Interviewer: The target is a resolvase/invertase-type recombinase catalytic domain-containing protein from Clostridium, possibly just one domain of it. The binder is a 63-residue minibinder.

Target: MQIKEKVKGKDLAIYLRKERLNEDLINNGVGRLGWLKFEVESATPINEIYIDEVNETKDLDMMINNIIRANIEVLLIWSIEDIETNKLFELIQACINSDTRIVSFCEADCFIENIKNYVRYYTKKLSNR

Starting binder: MSEEEKKEEKAKGRKRIKELKEVEKELVEEQEEDSKVTEEIIENVRNFFKNIIQSIKRKIKKL

Folding the sequences together gives this model.
């Protein structure tokens, strides 16, 4: 299934974190953000774009809060490696609790669903939020 | 990809694995102090990190 089919008609957010200080995410359509936009532009308006600089998590935190508030139906990322390591478990919890689908350019759906399943049981047992 | 780029990607992967192990350790220790936490819950936390670490190791091996 293509990325555009996974996001069609959904409230979409994109998250990226720069890999280098000078990374050009647009780069005439061939940077990572340019690619993601190209993949989905015919399927749904991009509702929100969250971008962090190298070693920062400000936009990640804002995005997690919006996911918790159920404002985002699909989260599109380049790779789970963009997610700050100490916030990855929390992000997955938020997505499970709010029924937010995670779609990755780099990781297959079955991998994403597999790691979500380990968090799903944790979340249900320890929290009703 | 150049050999220099491959070295950088491997180093990034190894750093992230180290970070994941540290985050797992802290999370498991926090959970073990909570009397409501069972061995099943701890096992699921460990498996979450294990699967991500294995994925990174496979990427490094292919470089």
């Amino acid at each position: 299934m293509q990325i555009k089919e996974k996001v069609k008609g959904k409230d979409l957010a994109i998250y990226l974190r720069k890999e280098r200080l000078n990374e050009d995410l647009i780069n005439n359509g061939v940077g990572r953000l340019g690619w993601l936009k190209f993949e989905v532009e015919s399927a749904t308006p991009i509702n929100e774009i969250y971008i962090d600089e190298v070693n920062e998590t400000k936009d990640l935190d804002m995005m997690i809060n919006n996911i918790i508030r159920a404002n985002i139906e699909v989260l599109l990322i380049w790779s789970i490696e963009d997610i700050e390591t100490n916030k990855l478990f929390e992000l997955i919890q938020a997505c499970i609790n709010s029924d937010t689908r995670i779609v990755s350019f780099c990781e297959a759906d079955c991998f994403i669903e597999n790691i979500k399943n380990y968090v799903r049981y944790y979340t249900k047992k320890l929290s009703n939020r | 990809m150049s050999e220099e780029e491959k070295k950088e990607e491997k180093a990034k992967g190894r750093k992230r694995i180290k970070e994941l192990k540290e985050v797992e350790k802290e999370l498991v220790e926090e959970q073990e102090e909570d009397s409501k936490v069972t061995e099943e819950i701890i096992e699921n936390v460990r498996n979450f990190f294990k699967n991500i670490i294995q994925s990174i190791k496979r990427k490094i091996k292919k470089l």

Where is the site?

Designer: Mostly on target helices carrying Glu81, Phe89 and the stretch from Phe111 to Leu126, plus the loop around Thr85. Two binder helices lie against it. Every structure and outcome here is a model's prediction, not a measurement. Each mutant is compared with its parent, the best design so far.

Interviewer: Which way does R16M+V45K+F48Y move binding?

Designer: Sharply downward, in the prediction, with no reliable pose. In the parent, binder Arg16 hydrogen-bonds to target Thr85 and the backbone of Ile80 and Ile83, which methionine's side chain cannot do. Binder Val45 and Phe48 both rest on target Phe89, so adding a charge and a hydroxyl probably disturbs a greasy contact too.

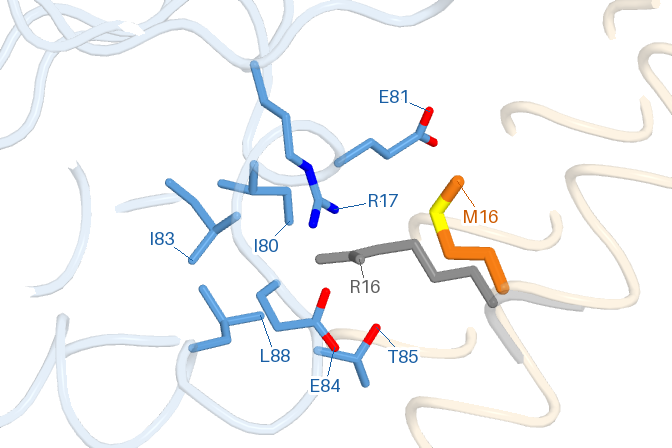
R16M laid onto the parent's pose near target Ile80, Ile83 and Thr85, with the old side chain gray, the new orange and target residues blue. Each close-up shows one of several predicted models, with close polar atoms joined by dashes; the discussion ignores those that don't recur across predictions.

Interviewer: How does L20A+L27F+F48I compare with the parent?

Designer: It probably underperforms badly, and the model cannot place it. Binder Phe48 normally fills a hydrophobic patch of target Leu88, Phe89, Ile92, Ile115 and Val119, which isoleucine may not span. Alanine also shortens binder Leu20's reach toward target Thr85, while Phe27 adds bulk beside target Phe89.

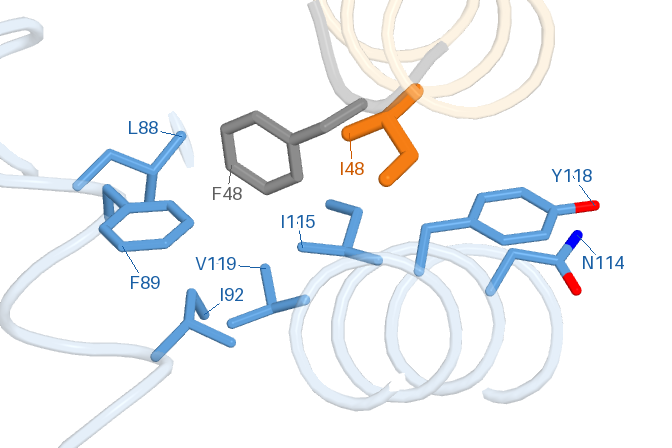
F48I among target Leu88, Phe89, Ile92, Ile115 and Val119.

Interviewer: How does L27P+I52Y+I56L stack up?

Designer: Far behind in predicted binding, without a dependable pose. Proline may kink the first helix where binder Leu27 meets target Phe89. Tyrosine may crowd target Ile80 and Ile115, which binder Ile52 touches. Binder Ile56 only grazes target Glu81, making it a weaker suspect.

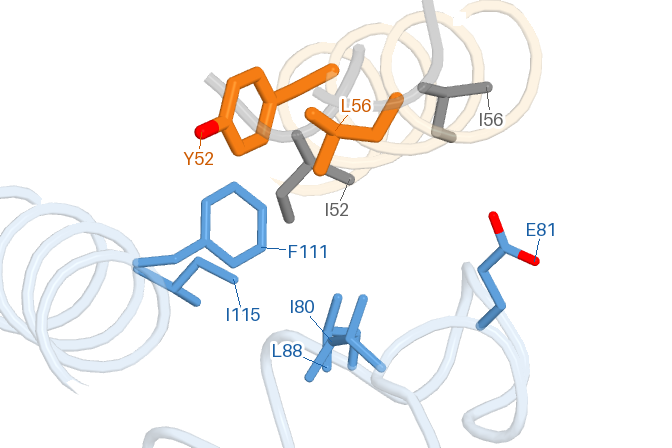
I52Y and I56L near target Ile80, Glu81 and Ile115.

Interviewer: After G13K+Q31Y+R58N, does it bind more or less avidly?

Designer: More avidly, the model suggests, so this becomes the parent. Binder Gly13 has no steady contact, whereas Lys13 forms a salt bridge with target Glu81, against which binder Ile56 now packs. Binder Tyr31 keeps glutamine's hydrogen bond and packing with target Tyr122, though binder Val45 loses touch with that ring. Position 58 makes no lasting contact either way. The new charge pair is a plausible cause, but it isn't tested alone.

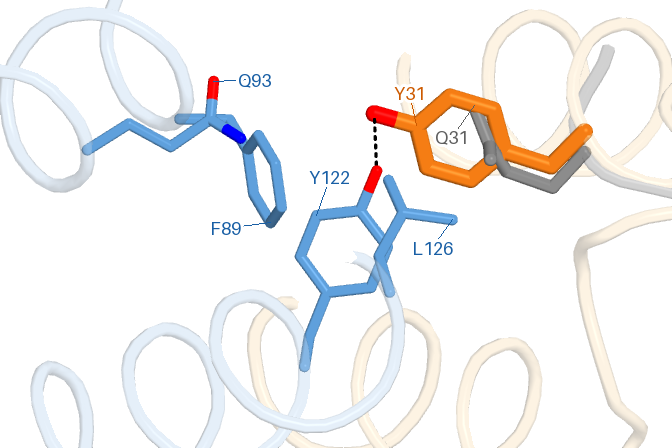
Q31Y near target Phe89, Tyr122 and Leu126.

Interviewer: Would E9L+Y31Q+N44D hurt the binder's grip?

Designer: No, it is predicted to improve it, and this is the new parent. Binder Asn44 lies against target Tyr118 and Tyr121. Asp44 instead lies against target Tyr121 and Tyr122, hydrogen-bonds to the latter's backbone and forms a salt bridge with target Lys125. That charge match may explain the gain. The restored binder Gln31 still engages target Tyr122, and binder Leu9 has no steady contact. Binder Val45 regains target Tyr122, while binder Glu40 loses a hydrogen bond to target Tyr121 and binder Phe49 leaves target Phe89.

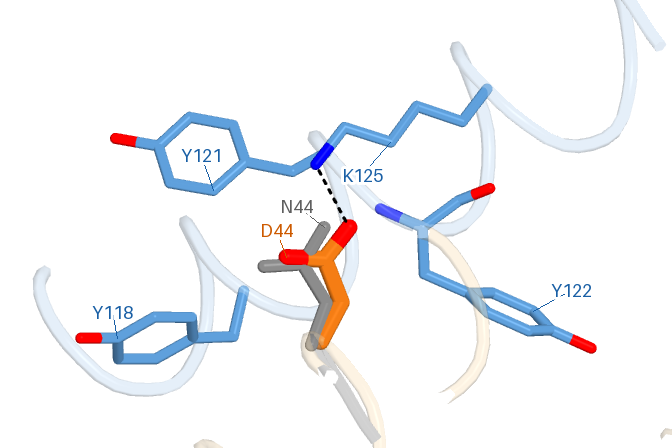
N44D beside target Tyr118, Tyr121, Tyr122 and Lys125.

Interviewer: Tell me what K13Y+Q31L+I52K does to affinity.

Designer: It lowers predicted affinity greatly, leaving no credible pose. Tyrosine cannot keep binder Lys13's salt bridge to target Glu81, nor leucine binder Gln31's hydrogen bond to target Tyr122. Lys52 also puts a charge where the binder meets target Ile115, which is probably costly.

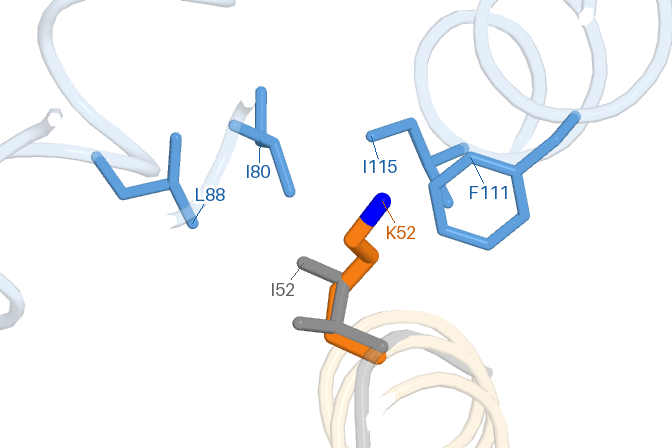
I52K laid onto the parent's pose near target Ile80, Leu88, Phe111 and Ile115.

Interviewer: In what direction does R16H+L20T+S55F shift binding?

Designer: Steeply downward, by the model, which settles on no pose. Histidine probably cannot reach the target backbone as binder Arg16 does. Threonine offers target Thr85 less greasy surface than binder Leu20, and a ring replacing little binder Ser55 may collide with target Phe111.

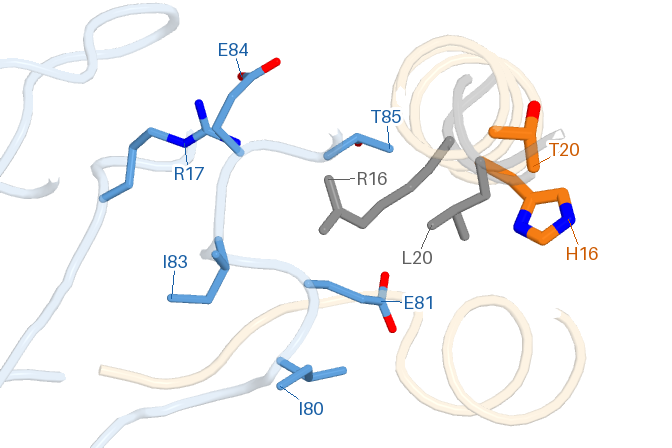
R16H and L20T laid onto the parent's pose near target Ile80, Ile83 and Thr85.

Interviewer: Evaluate E19V+I41V+D44G against the parent.

Designer: It probably does much worse, and its placement is uncertain. Valine cannot reproduce binder Glu19's hydrogen bond to target Thr85. Binder Ile41, which packs against target Tyr122, Lys125 and Leu126, gets shorter. Gly44 gives up the salt bridge to target Lys125 and may loosen the second helix.

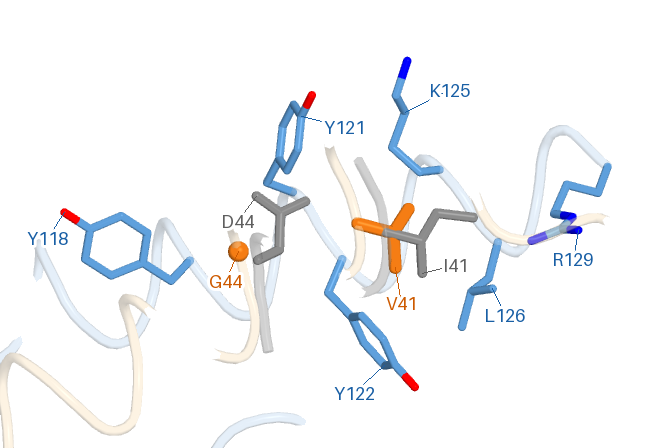
I41V and D44G near target Tyr121, Tyr122, Lys125 and Leu126.

Interviewer: Where does R16N+L20D+N51D stand?

Designer: Far behind, as modelled, with no trustworthy pose. Asparagine is much shorter than binder Arg16, and Asp20 replaces packing on target Thr85 with a negative charge near an already acidic loop. Asp51 may also upset binder Asn51's hydrogen bond to target Asn114.

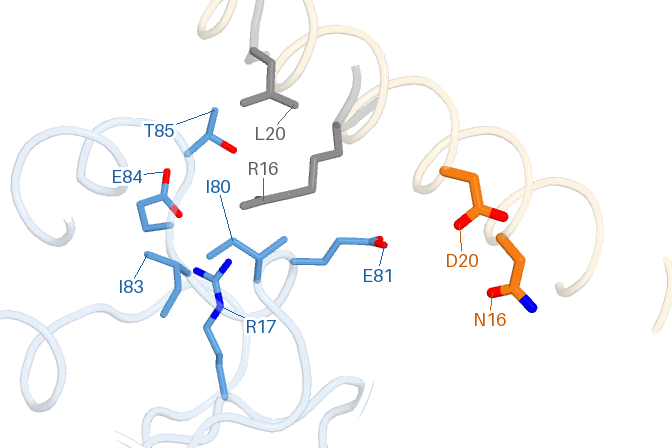
R16N and L20D laid onto the parent's pose near target Glu81, Glu84 and Thr85.

Interviewer: Does K12R+K36L+I41F bind more or less avidly?

Designer: Much less avidly, it seems, and no clear pose is predicted. Binder Lys12 only brushes target Glu19, and Lys36, in the binder's loop, leans on target Arg129. I suspect binder Phe41 more, since its ring may not fit isoleucine's place against target Tyr122, Lys125 and Leu126.

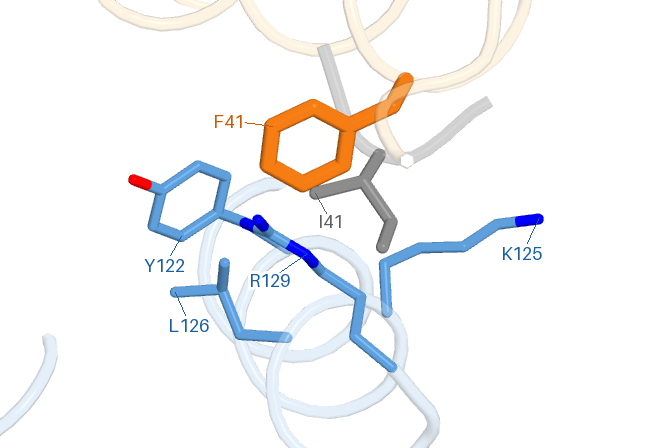
I41F beside target Tyr122, Lys125, Leu126 and Arg129.

Interviewer: Would R16D+L20A+F48M weaken the grip?

Designer: Yes, severely in the prediction, which yields no firm pose. Aspartate reverses binder Arg16's charge next to target Glu81, and binder Ala20 offers target Thr85 little to pack against. Binder Met48 stays hydrophobic, but may cover the patch around target Phe89 less well than a flat ring.

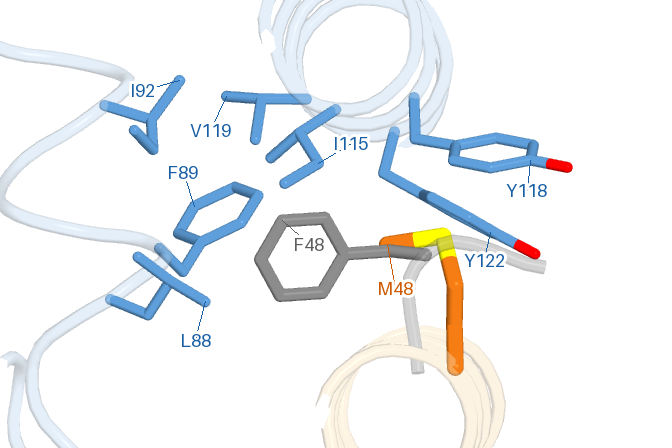
F48M among target Leu88, Phe89, Ile92, Ile115 and Val119.

Interviewer: What does R16Q+L20F+F48R do to affinity?

Designer: Predicted affinity drops heavily, with no convincing pose. Binder Arg48 would bury a charge in that same hydrophobic patch. Binder Gln16 lacks arginine's reach and charge, and binder Phe20 may be too bulky beside target Thr85.

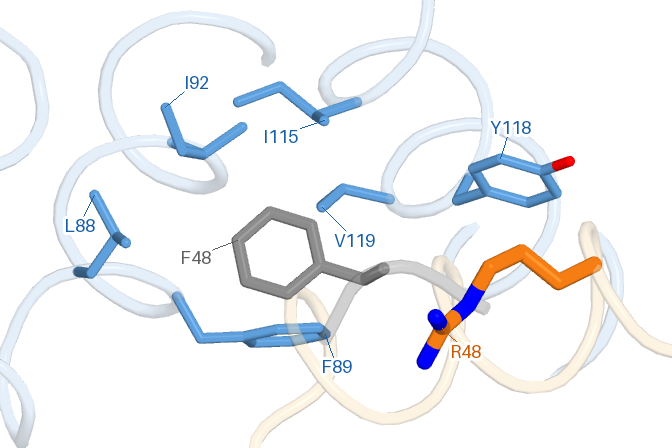
F48R laid onto the parent's pose among target Leu88, Phe89, Ile92 and Ile115.

Interviewer: Which way does D44W+N51M+I52V take binding?

Designer: Downward, the model says, though it still finds a pose. Binder Trp44 packs against target Tyr118, Tyr121 and Tyr122 but loses aspartate's hydrogen bond and salt bridge; binder Glu40 pairs with target Lys125 instead. Binder Met51 trades the hydrogen bond to target Asn114 for packing on it and on Phe111, Ile115 and Tyr118. Binder Val52 touches target Leu88 rather than Ile115. The extra packing apparently doesn't repay these losses.

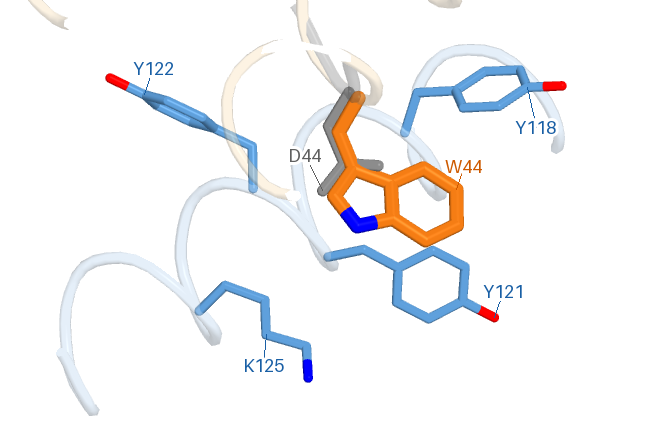
D44W beside target Tyr118, Tyr121, Tyr122 and Lys125.

Interviewer: How does R16K+E19Q+Q31L fare against the parent?

Designer: It probably falls far short, and it docks differently. Binder Lys16 and Gln19 lie against target Phe111 and Ile112, giving up the hydrogen bonds around target Thr85. Binder Leu31 meets target Thr123 instead of Tyr122. Mild-looking swaps may be enough to undo the polar contacts that position the first helix.

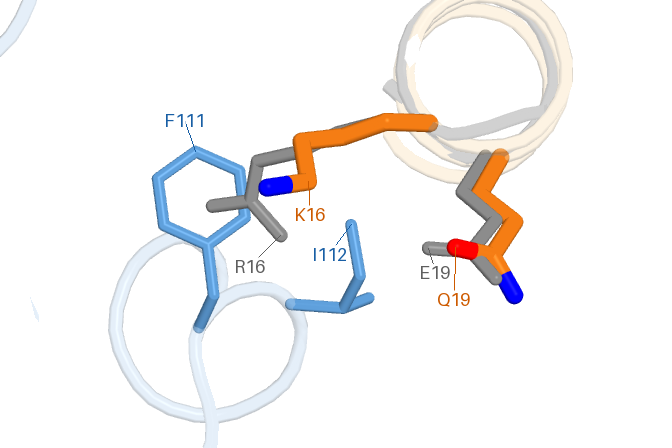
R16K and E19Q near target Phe111 and Ile112, with the parent laid onto the mutant's pose.

Interviewer: How does D34Q+I41K+K59E stack up?

Designer: Far behind in the prediction, with no secure pose. Glutamine removes the charge pairing binder Asp34 with target Arg129. Binder Lys41 brings a positive charge up to target Lys125. And where binder Lys59 forms salt bridges with target Glu81 and Glu107, glutamate would presumably repel both.

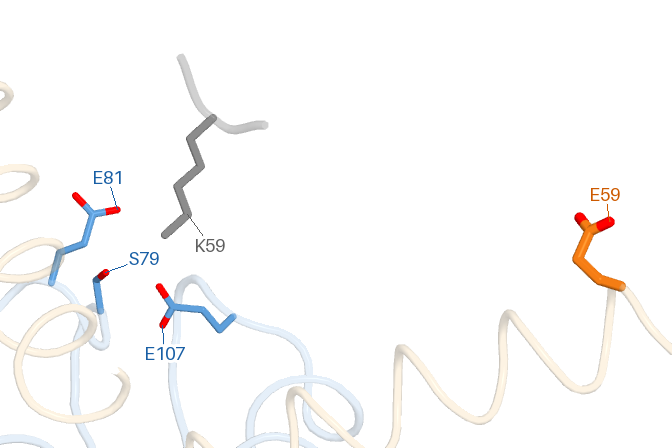
K59E laid onto the parent's pose near target Ser79, Glu81 and Glu107.

Interviewer: After Q31L+K36R+F48V, is binding more or less avid?

Designer: Much less, it is predicted, and the pose is unresolved. Binder Val48 probably leaves much of the hydrophobic patch unfilled. Binder Leu31 cannot hydrogen-bond to target Tyr122, and binder Arg36 keeps a positive charge beside target Arg129.

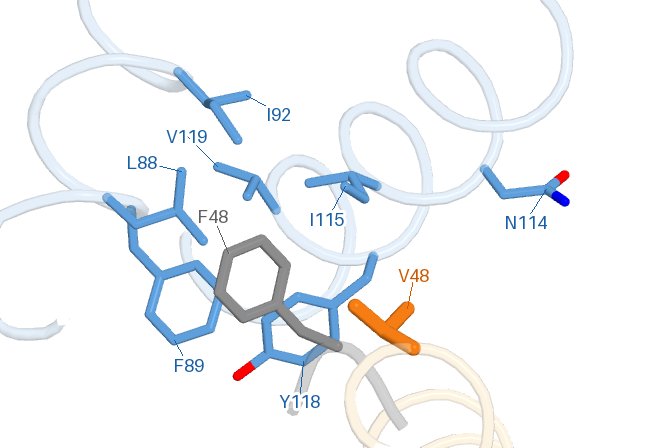
F48V among target Leu88, Phe89, Ile92, Ile115 and Val119.

Interviewer: Would L27V+D44A+I52L hurt the grip?

Designer: Yes, the expected loss is large. Binder Val27 no longer reaches target Phe89, and binder Val45 leaves it too. Binder Ala44 touches only target Tyr121, losing the salt bridge and hydrogen bond. Binder Leu52 actually packs more widely, adding target Ile80, Leu88 and Phe111 to Ile115, but binder Asn51 loses target Asn114 and binder Ile41 loses target Leu126. Binder Glu19 also nears the like-charged target Glu84. New hydrogen bonds from binder Lys12 and Glu40 apparently don't compensate.

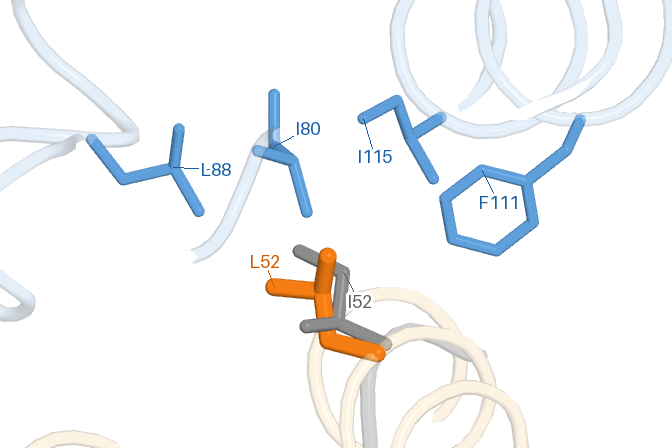
I52L near target Ile80, Leu88, Phe111 and Ile115.

Interviewer: Which design comes out best overall?

Designer: The one carrying E9L+G13K+N44D+R58N relative to the start, with binder position 31 back at glutamine. Its predicted binding is far better than the starting design's, and its modelled interface is confident.

Final binder: MSEEEKKELKAKKRKRIKELKEVEKELVEEQEEDSKVTEEIIEDVRNFFKNIIQSIKNKIKKL

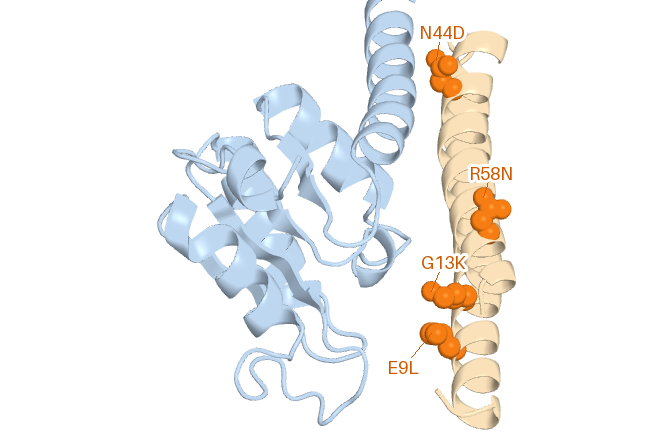
The whole final complex, with the target pale blue, the binder pale orange and side chains that differ from the start as orange spheres.

Interviewer: So what does this target want from a binder?

Designer: The predictions favor a hydrophobic center with matched polar groups around it, though mutations always come in groups, so single roles are inferred. At the center, binder Phe48 covers the patch around target Phe89 and Ile115, supported by aliphatic side chains at binder positions 27, 41, 45 and 52.

At one end, they favor binder Arg16, Glu19 and Leu20 against the target's Thr85 loop, with lysines at binder positions 13 and 59 facing target Glu81. At the other, they favor binder Asp44 and Asp34 opposite target Lys125 and Arg129. Binder position 31 suits a hydrogen-bonding partner for target Tyr122, either glutamine or tyrosine, and binder Asn51 supplies one for target Asn114.

They argue against charges in the hydrophobic center, resizing its side chains, proline or glycine in the contact helices, and trading hydrogen bonds or salt bridges for bulk. Every mutant that replaces binder Arg16 or Phe48 is predicted to bind far worse.